# Mutating an antibody Fv against a DUF3006 protein

Target, a DUF3006 domain-containing protein from Sporomusaceae: MRLKAVIDRFEGSKAVLLAGEQEIGVNWPSELLPEAKEGDILAIEITVDVEATQQARAEIDALFEQIIRQDGNNNN

Starting antibody Fv: VH: QITLKESGPTLVKPTQTLTLTCTVSGFDQEIKRSNWIRQPPGKALEWLGVIYLKRSADYNAAFMSRLTITKDNSKNQVVLTMNNMDPVDTATYYCARGDGTKHGSALEYWGQGTLVTVSS VL: DIQMTQSPSSLSASVGDRVTITCKASQDIEGFLAWYQQKPGKAPKLLIYDASKRQTGVPDRFSGSGYGTDFTFTISSLQPEDIATYFCQQYDDEPSTFGQGTKLEIK

Predicted structure:
């Protein structure tokens, strides 16, 4: 997903962004921005990290396999 | 360098409408977040309101029923309009702003101030 | 709205004295606080921003400290030209608000 947002202002630790052609208000932590000023236009791209997502599932699946093997040994 | 200058001084009669203009000079194409602040004689600063880069505004609740802040980027002007003026509104009025960075939100730039007197 | 309570409201001190002024915020404002000096007939001048950072050109005798709700402004050695009113301002949340000021005079 790609969109542009303008920095409308900074308020304390956050920036108020106006995103897209409809200028939807978004509060964004200032620490998660590069060096920027009010009026700067941000290019924003959001994608799902498929590899990281699958790795997280694999770690969960490995944990369940470990539990199932322990239960199998106890039932023997 | 960014400079700010308020119009005036202004004499206004009770019930009349005050209009003040802050002229912004500098390198900005769009007028950034700009504040109006007043100081009655011998008293503390009172924040009146702010207009943001994209023209939305916030106002002090004590004044919001009679206060409007607008801006015109083509003229480099921020405009304060305050209806139904009363002698208690006599004050020096300032426009002020920061430098627009996340580290410069304090009010680094102030106009010289303009005296508004409300009397018959 | 965030209320800023500044103390003392007035202060009389001698040249060379250490002067301390405090501001207390009604809620956590992190370090988003500024201190201003205002001389009679003039606009306020920014001295300290982000609680402790000196603005360019401000003498070293001026300093600020604090985080959260309690903030201190200090003049380490008072000079005759420091006669002024001093204000704090929070800019953590809108509307931005000011302390009531401290009038500083020389004995």
């Amino acid at each position: 997903m790609r969109l542009k947002a303008v920095i409308d202002r900074f308020e304390g630790s956050k920036a108020v962004l106006l995103a897209g052609e409809q200028e939807i208000g978004v509060n964004w932590p200032s620490e998660l921005l590069p060096e920027a000023k009010e009026g700067d236009i941000l290019a924003i791209e959001i994608t799902v990290d498929v590899e990281a997502t699958q790795q997280a599932r694999a770690e969960i699946d490995a944990l369940f396999e470990q539990i199932i093997r322990q239960d199998g040994n106890n039932n023997n | 360098q960014i400079t700010l200058k308020e119009s005036g001084p202004t004499l206004v009669k009770p019930t009349q409408t005050l209009t003040l203009t802050c002229t912004v000079s500098g390198f900005d194409q769009e007028i950034k977040r700009s504040n109006w602040i007043r100081q009655p004689p011998g008293k503390a600063l009172e924040w009146l309101g702010v207009i943001y880069l994209k023209r939305s505004a916030d106002y002090n609740a004590a004044f919001m029923s009679r206060l409007t802040i607008t801006k015109d980027n083509s003229k480099n002007q921020v405009v304060l309009t305050m209806n139904n003026m009363d002698p208690v509104d006599t004050a020096t009025y300032y426009c002020a702003r920061g430098d627009g960075t996340k580290h410069g939100s304090a009010l680094e730039y102030w106009g010289q101030g303009t005296l508004v007197t409300v009397s018959s | 709205d965030i209320q800023m309570t500044q103390s003392p409201s007035s202060l009389s001190a001698s040249v060379g004295d250490r002067v301390t002024i405090t501001c207390k915020a009604s809620q956590d404002i992190e370090g988003f606080l500024a201190w201003y000096q205002q001389k009679p007939g003039k606009a306020p001048k920014l001295l300290i921003y982000d609680a402790s950072k000196r603005q360019t050109g401000v003498p070293d005798r001026f300093s600020g400290s604090g985080y959260g709700t309690d903030f201190t402004f200090t003049i380490s050695s008072l000079q005759p030209e420091d006669i002024a009113t001093y204000f704090c301002q929070q800019y953590d949340d809108e509307p931005s608000t000011f302390g009531q000021g401290t009038k500083l005079e020389i004995k």

The target site combines strand residues (Val6 to Glu11, Leu18, Gly39) with loop residues (Gly12, Ser13, Ser30, Leu33 to Glu38). Binder residues are labelled heavy or light and numbered sequentially along each chain. Nothing here is measured: every structure and outcome is a computed prediction.

## 1. Heavy R33T

Q: Heavy Arg33, in CDR-H1, hydrogen-bonds to the backbone of target Phe10. My colleague thinks R33T weakens binding. Is that so?

A: No, predicted binding is stronger, and this mutant becomes the working design. Heavy Thr33 bonds to target Glu38 through both backbone and side chain, while heavy Lys102 gains bonds to the backbones of target Ser30 and Leu33. The shorter side chain may let the loops settle closer.

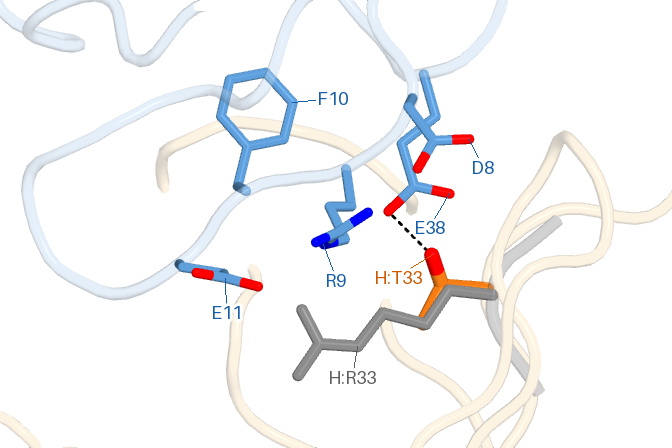
Heavy R33T, old side chain gray and new orange, with target residues including Phe10 and Glu38 in blue. Only one of the repeated predictions is pictured each time, with dashes for its possible hydrogen bonds; some don't hold up in repeat predictions, and the text doesn't count them.

## 2. Heavy Y52F

Q: Heavy Tyr52, in CDR-H2, rests against target Arg9. What would you expect from Y52F?

A: Expect roughly unchanged binding, so the working design stays. Phenylalanine keeps the contact, suggesting that the hydroxyl is dispensable.

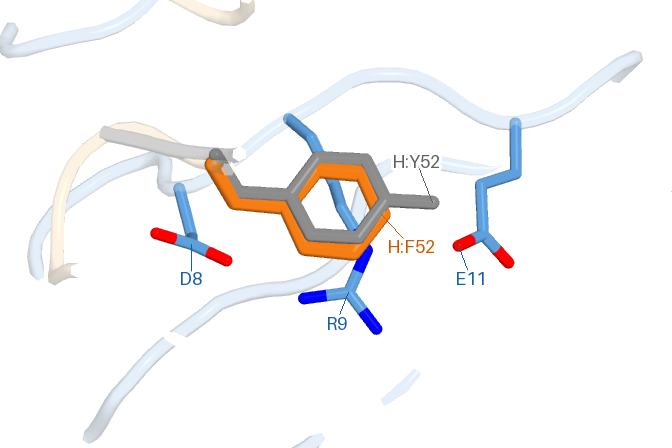
Heavy Y52F beside target Asp8, Arg9 and Glu11.

## 3. Light F32H

Q: Light Phe32, in CDR-L1, covers target Gly12 and Ser13. True or false: F32H strengthens binding.

A: False; predicted binding is essentially unchanged, and the mutation is not kept. Histidine lies against target Gly12 alone, so the Ser13 contact seems to matter little.

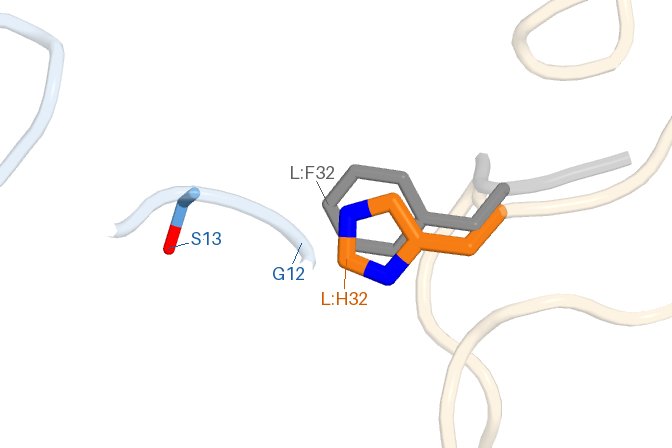
Light F32H beside target Gly12 and Ser13.

## 4. Heavy K32Y + Y52R + L53H, light F32T

Q: Heavy Lys32 contacts target Glu38, heavy Tyr52 target Arg9, heavy Leu53 target Asp8 and Gly39, and light Phe32 target Gly12 and Ser13. Does this mutant bind more poorly, as my colleague suspects?

A: Yes, far more poorly by prediction, and it is dropped. No reliable binding arrangement emerges. Placing arginine beside target Arg9 may cause repulsion, but no mutation can be singled out.

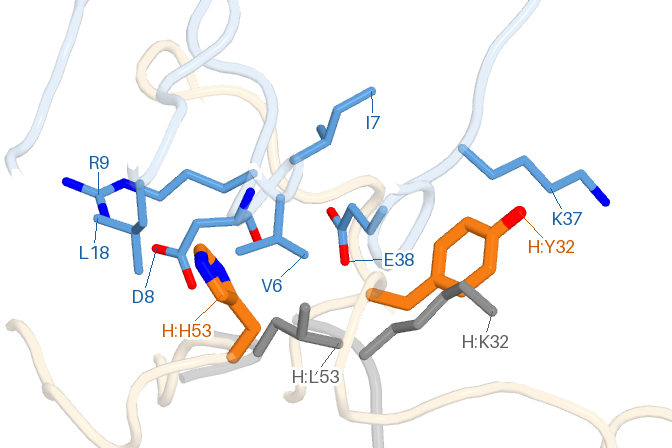
Heavy L53H + K32Y overlaid on the earlier pose, near target Asp8 and Glu38.

## 5. Heavy S56R + D99S, light F32G

Q: Heavy Ser56 grazes target Asp8 and Arg9, heavy Asp99 grazes target Lys37, and light Phe32 covers target Gly12 and Ser13. What should these replacements do?

A: Expect weaker binding; the working design stands. The mutant's placement is uncertain, though losing a packing ring or a negative charge near target Lys37 could contribute.

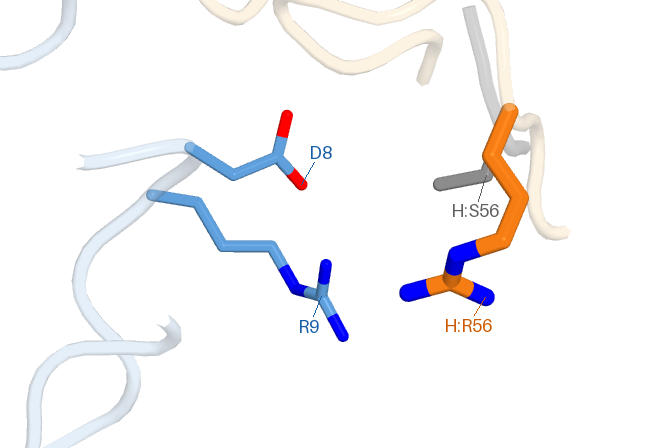
Heavy S56R beside target Asp8 and Arg9.

## 6. Heavy L53M + D99E + T101W + K102N

Q: Heavy Leu53 contacts target Asp8 and Gly39. In CDR-H3, heavy Asp99 and Thr101 adjoin target Lys37, while heavy Lys102 engages target Phe10, Ser30 and Leu33. True or false: this mutant binds more strongly.

A: False; computed binding is much weaker, and the mutant is discarded. It finds no dependable pose. Asparagine is probably too short to reproduce the lysine's hydrogen bonds, although the other mutations may also hurt.

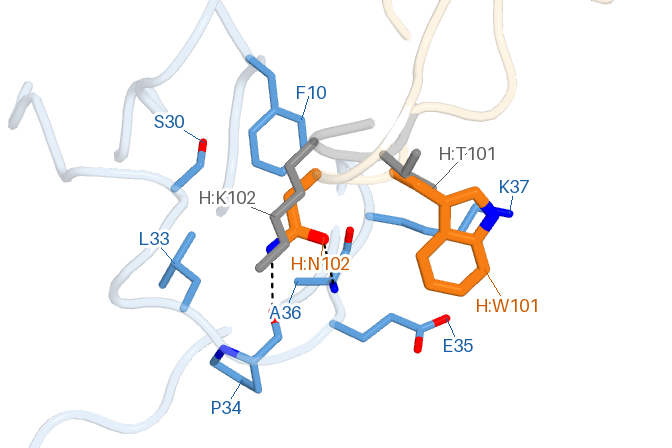
Heavy K102N + T101W near target Phe10, Ser30, Leu33 and Lys37.

## 7. Heavy K32L + Y52D + K54Y + T101F

Q: Heavy Lys32, Tyr52 and Thr101 touch target Glu38, Arg9 and Lys37, respectively. Heavy Lys54 lies across target Val6 and Leu18, its backbone bonded to target Asp8. My colleague expects a loss. Do you agree?

A: Yes, the predicted loss is large, and nothing is kept. The contacts cannot be assigned, but removing two lysines and adding aspartate plausibly suits this acid-rich site badly.

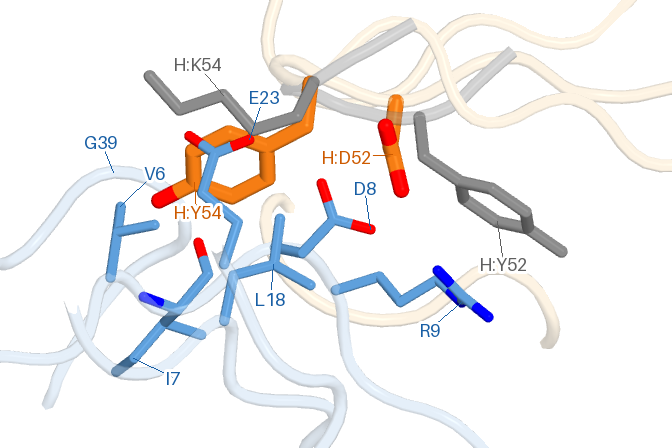
Heavy K54Y + Y52D overlaid on the earlier pose, near target Val6, Arg9 and Leu18.

## 8. Heavy Y52L

Q: What would you expect if heavy Tyr52, against target Arg9, alone becomes leucine?

A: Expect far weaker binding, so tyrosine stays. The complex is no longer well defined. Since phenylalanine is tolerated, the target's flat, positive guanidinium group probably favors an aromatic face over a branched hydrocarbon.

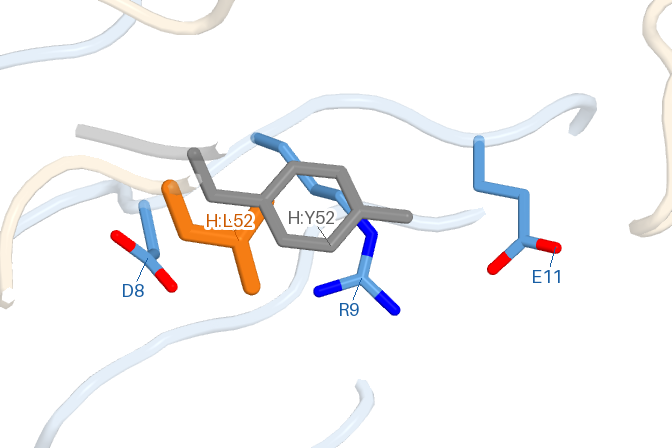
Heavy Y52L beside target Asp8, Arg9 and Glu11.

## 9. Heavy K32E + T33V + G100A

Q: Target Glu38 touches heavy Lys32 and hydrogen-bonds with heavy Thr33 and the backbone of heavy Gly100. True or false: these mutations strengthen binding.

A: False; modelled binding falls sharply, and they are rejected. No trustworthy structure shows why. Glutamate could repel target Glu38, valine lacks threonine's hydroxyl, and alanine may crowd the backbone pairing.

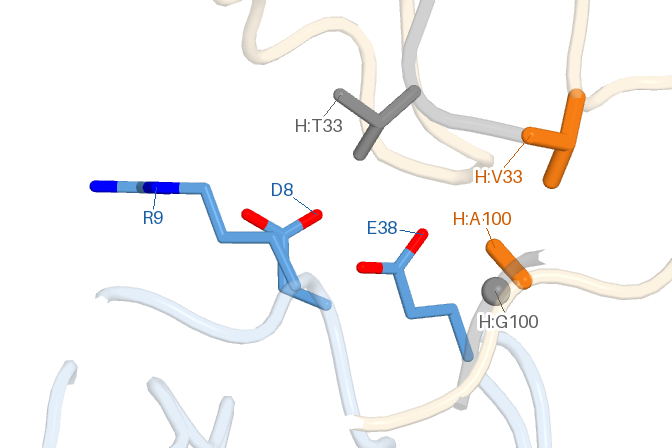
Heavy G100A + T33V near target Asp8, Arg9 and Glu38.

## 10. Heavy G98P + S105N, light F32I + S96Y

Q: Of these positions, only light Phe32 makes steady contact, with target Gly12 and Ser13. Is my colleague right to expect poorer binding?

A: No, predicted binding improves, and all four mutations carry forward. Heavy Pro98 brushes target Glu38, heavy Asn105 target Phe10 to Gly12, and light Ile32 target Gly12; light Tyr96 makes no lasting contact. Heavy Lys102 gains a backbone pairing with target Ala36, while packing against target Gly39 and Lys37 is lost. Proline may stiffen CDR-H3 usefully, but its effect is not isolated.

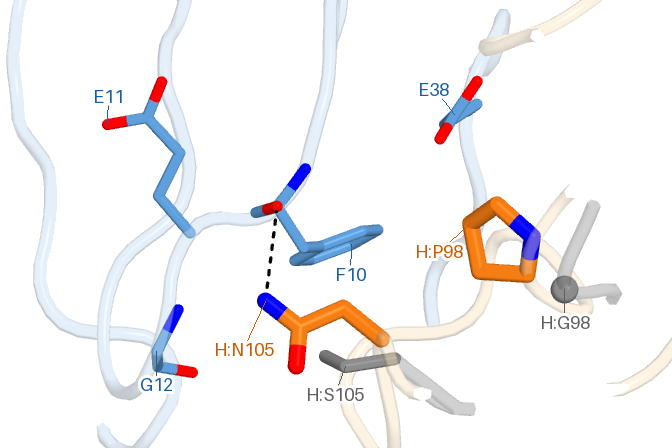
Heavy S105N + G98P near target Phe10, Glu11, Gly12 and Glu38.

## 11. Heavy Y52I + L53I + S56W + G100Q

Q: Heavy Tyr52 and Leu53 contact target Arg9 and Asp8, respectively, heavy Ser56 skims both, and heavy Gly100 pairs with target Glu38. What do you expect here?

A: Expect much weaker binding; the mutant is set aside. Its pose is unresolved. Losing the heavy Tyr52 ring is a likely contributor, given mutant 8.

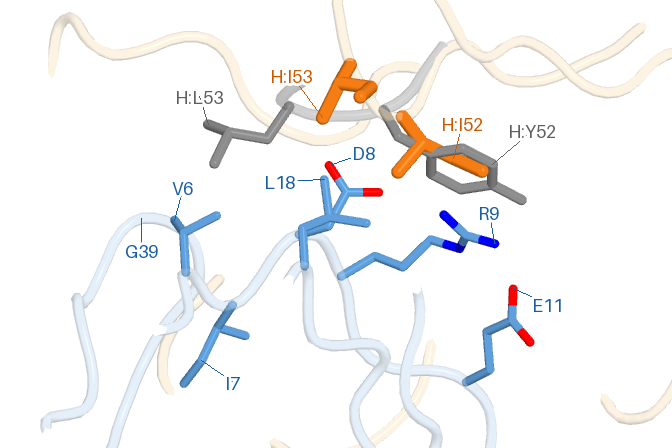
Heavy L53I + Y52I overlaid on the earlier pose, near target Asp8 and Arg9.

## 12. Heavy D28E + Y52F, light G31K + E94Y

Q: Heavy Asp28 and light Gly31 lack steady target contacts. Heavy Tyr52 touches target Arg9, and light Glu94, in CDR-L3, sits near target Glu11. True or false: this combination strengthens binding.

A: True, computed binding improves, giving a new working design. Light Tyr94 rests on target Glu11, heavy Asp58 no longer lies close to that acid, and heavy Phe52 retains target Arg9. The other two positions stay out of contact. Relief of charge repulsion is a plausible explanation, though untested alone.

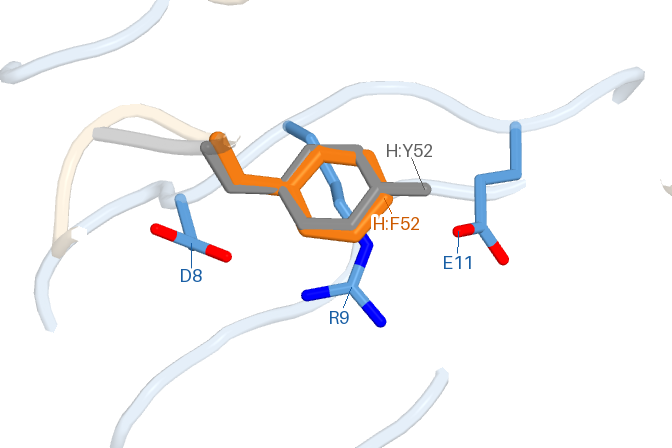
Heavy Y52F with target Asp8, Arg9 and Glu11.

## 13. Heavy T101Y, light I32F + D92N

Q: Heavy Thr101 now only skims target Phe10, Ala36 and Lys37. Light Ile32 lies against target Gly12, and light Asp92 has no steady target partner. My colleague anticipates weaker binding. Your opinion?

A: It is predicted to be stronger, and all three mutations are kept. Heavy Tyr101 presses against target Lys37, restored light Phe32 covers target Gly12 and Ser13, and light Asn92 brushes target Glu11 and Gly12. Broader packing and less negative charge may both help.

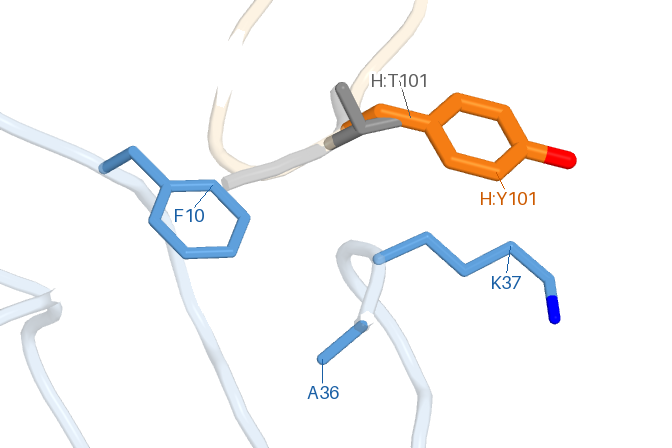
Heavy T101Y beside target Phe10, Ala36 and Lys37.

## 14. Heavy K32H + T33N + G100F

Q: Heavy Lys32, Thr33 and Gly100 still hold target Glu38. What would these substitutions do?

A: Expect a large drop in binding, so none is adopted. No convincing complex forms in the model. Phenylalanine may not fit where glycine approaches the target backbone, and asparagine may misplace threonine's hydrogen bond.

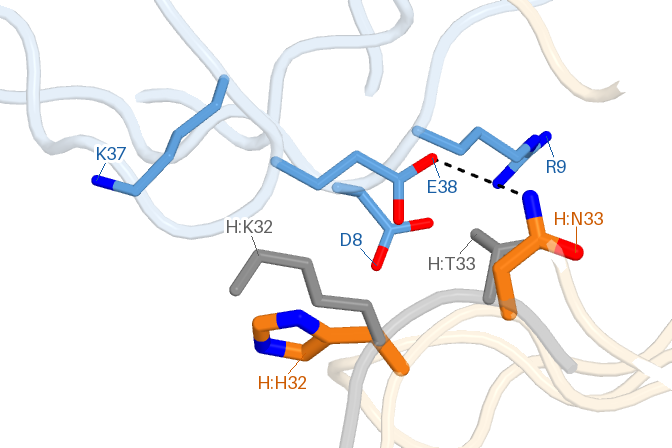
Heavy T33N + K32H near target Asp8, Arg9, Lys37 and Glu38.

## 15. Heavy K54R + Y101R, light Y94E

Q: Heavy Lys54 engages target Val6, Asp8 and Leu18, heavy Tyr101 target Lys37, and light Tyr94 target Glu11. True or false: this mutant binds better.

A: False; predicted binding weakens, and the working design stays. Heavy Arg54 keeps those contacts and adds a salt bridge to target Glu23. However, heavy Arg101 makes only glancing contacts, light Glu94 and heavy Asp58 sit near target Glu11, and heavy His103 loses its hydrogen bond to target Glu35. These costs apparently outweigh the gains.

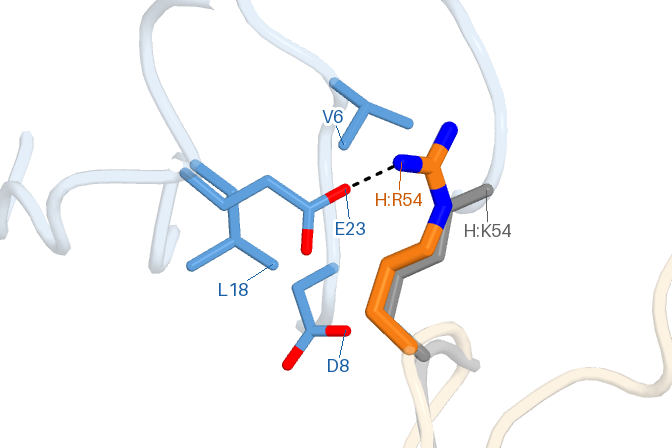
Heavy K54R with target Val6, Asp8, Leu18 and Glu23.

## 16. Heavy F52L + S56G + N105Y

Q: Heavy Phe52 contacts target Arg9, heavy Ser56 grazes target Asp8 and Arg9, and heavy Asn105 now bonds to the backbone of target Gly12. Does binding suffer, as my colleague believes?

A: Yes, severely in the prediction, and the mutant is dropped. Heavy Leu52 still touches target Arg9, and heavy Tyr105 meets target Phe10 and bonds to target Glu38. Yet heavy Leu53 loses its bond to target Asp8, heavy Lys54 leaves target Val6, and heavy Arg55 reaches target Leu18 and Glu23. CDR-H2 seems to shift unfavorably, perhaps for want of the ring.

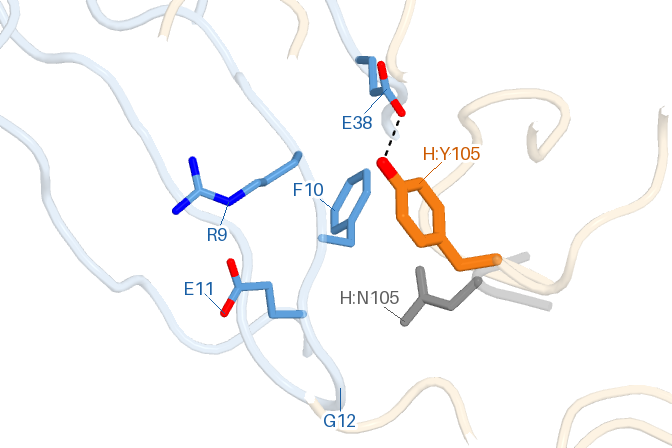
Heavy N105Y near target Phe10, Gly12 and Glu38.

## 17. Heavy T33I + F52I + G100A + K102L

Q: Heavy Thr33 and Gly100 bond to target Glu38, and heavy Phe52 touches target Arg9. Heavy Lys102 lies against target Phe10 and Pro34 and bonds to target Ser30, Leu33 and Ala36. What is your expectation?

A: Expect far weaker binding; these mutations are not retained. The binder cannot be placed reliably. Aliphatic replacements supply no hydroxyl, ring or amine, which probably undermines several contacts together.

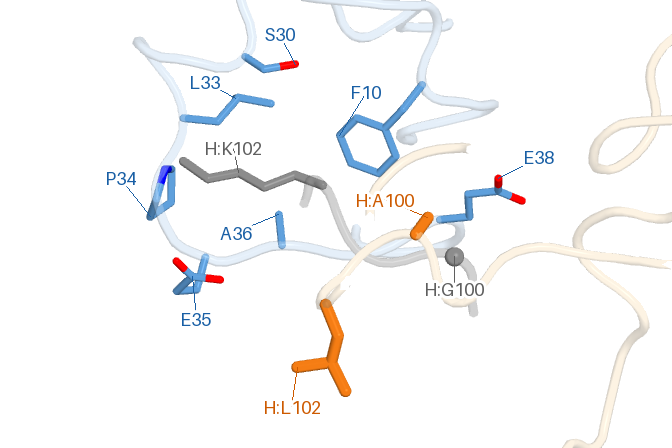
Heavy K102L + G100A overlaid on the earlier pose, near target Phe10, Ser30, Leu33 and Glu38.

## What this target wants

The best design is mutant 13: VH: QITLKESGPTLVKPTQTLTLTCTVSGFEQEIKTSNWIRQPPGKALEWLGVIFLKRSADYNAAFMSRLTITKDNSKNQVVLTMNNMDPVDTATYYCARPDGYKHGNALEYWGQGTLVTVSS VL: DIQMTQSPSSLSASVGDRVTITCKASQDIEKFLAWYQQKPGKAPKLLIYDASKRQTGVPDRFSGSGYGTDFTFTISSLQPEDIATYFCQQYNDYPYTFGQGTKLEIK

It carries heavy D28E + R33T + Y52F + G98P + T101Y + S105N and light G31K + D92N + E94Y + S96Y. Its predicted binding is far better than the starting design's, with moderate confidence in the modelled interface.

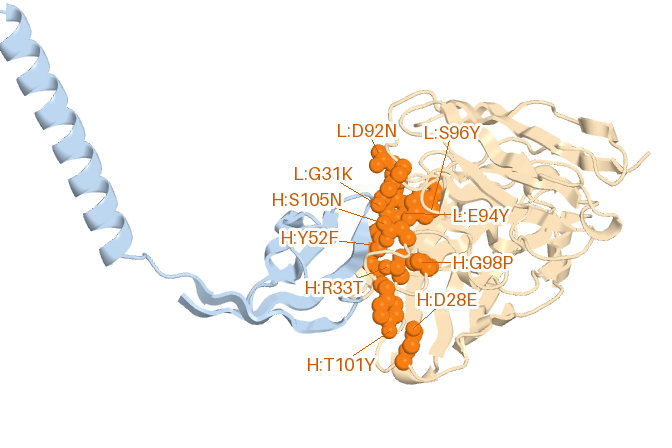
The final complex, target pale blue and binder pale orange, with side chains that differ from the start as orange spheres.

The predictions most clearly favor threonine at heavy 33, hydrogen-bonding to target Glu38, and an aromatic ring at heavy 52 against target Arg9. Single mutations support both.

On the weaker evidence of combined mutations, they favor heavy Lys32 and a compact heavy Gly100 at target Glu38, with heavy Leu53 and Lys54 holding their backbones against target Asp8. They also favor a long heavy Lys102 reaching the target backbone at Ser30 and Leu33, and tyrosines at heavy 101 and light 94 against target Lys37 and Glu11. Light 32 is more forgiving.

The predictions argue against aliphatic residues at heavy 52, acids near target Glu11, and trading established backbone hydrogen bonds for new contacts elsewhere.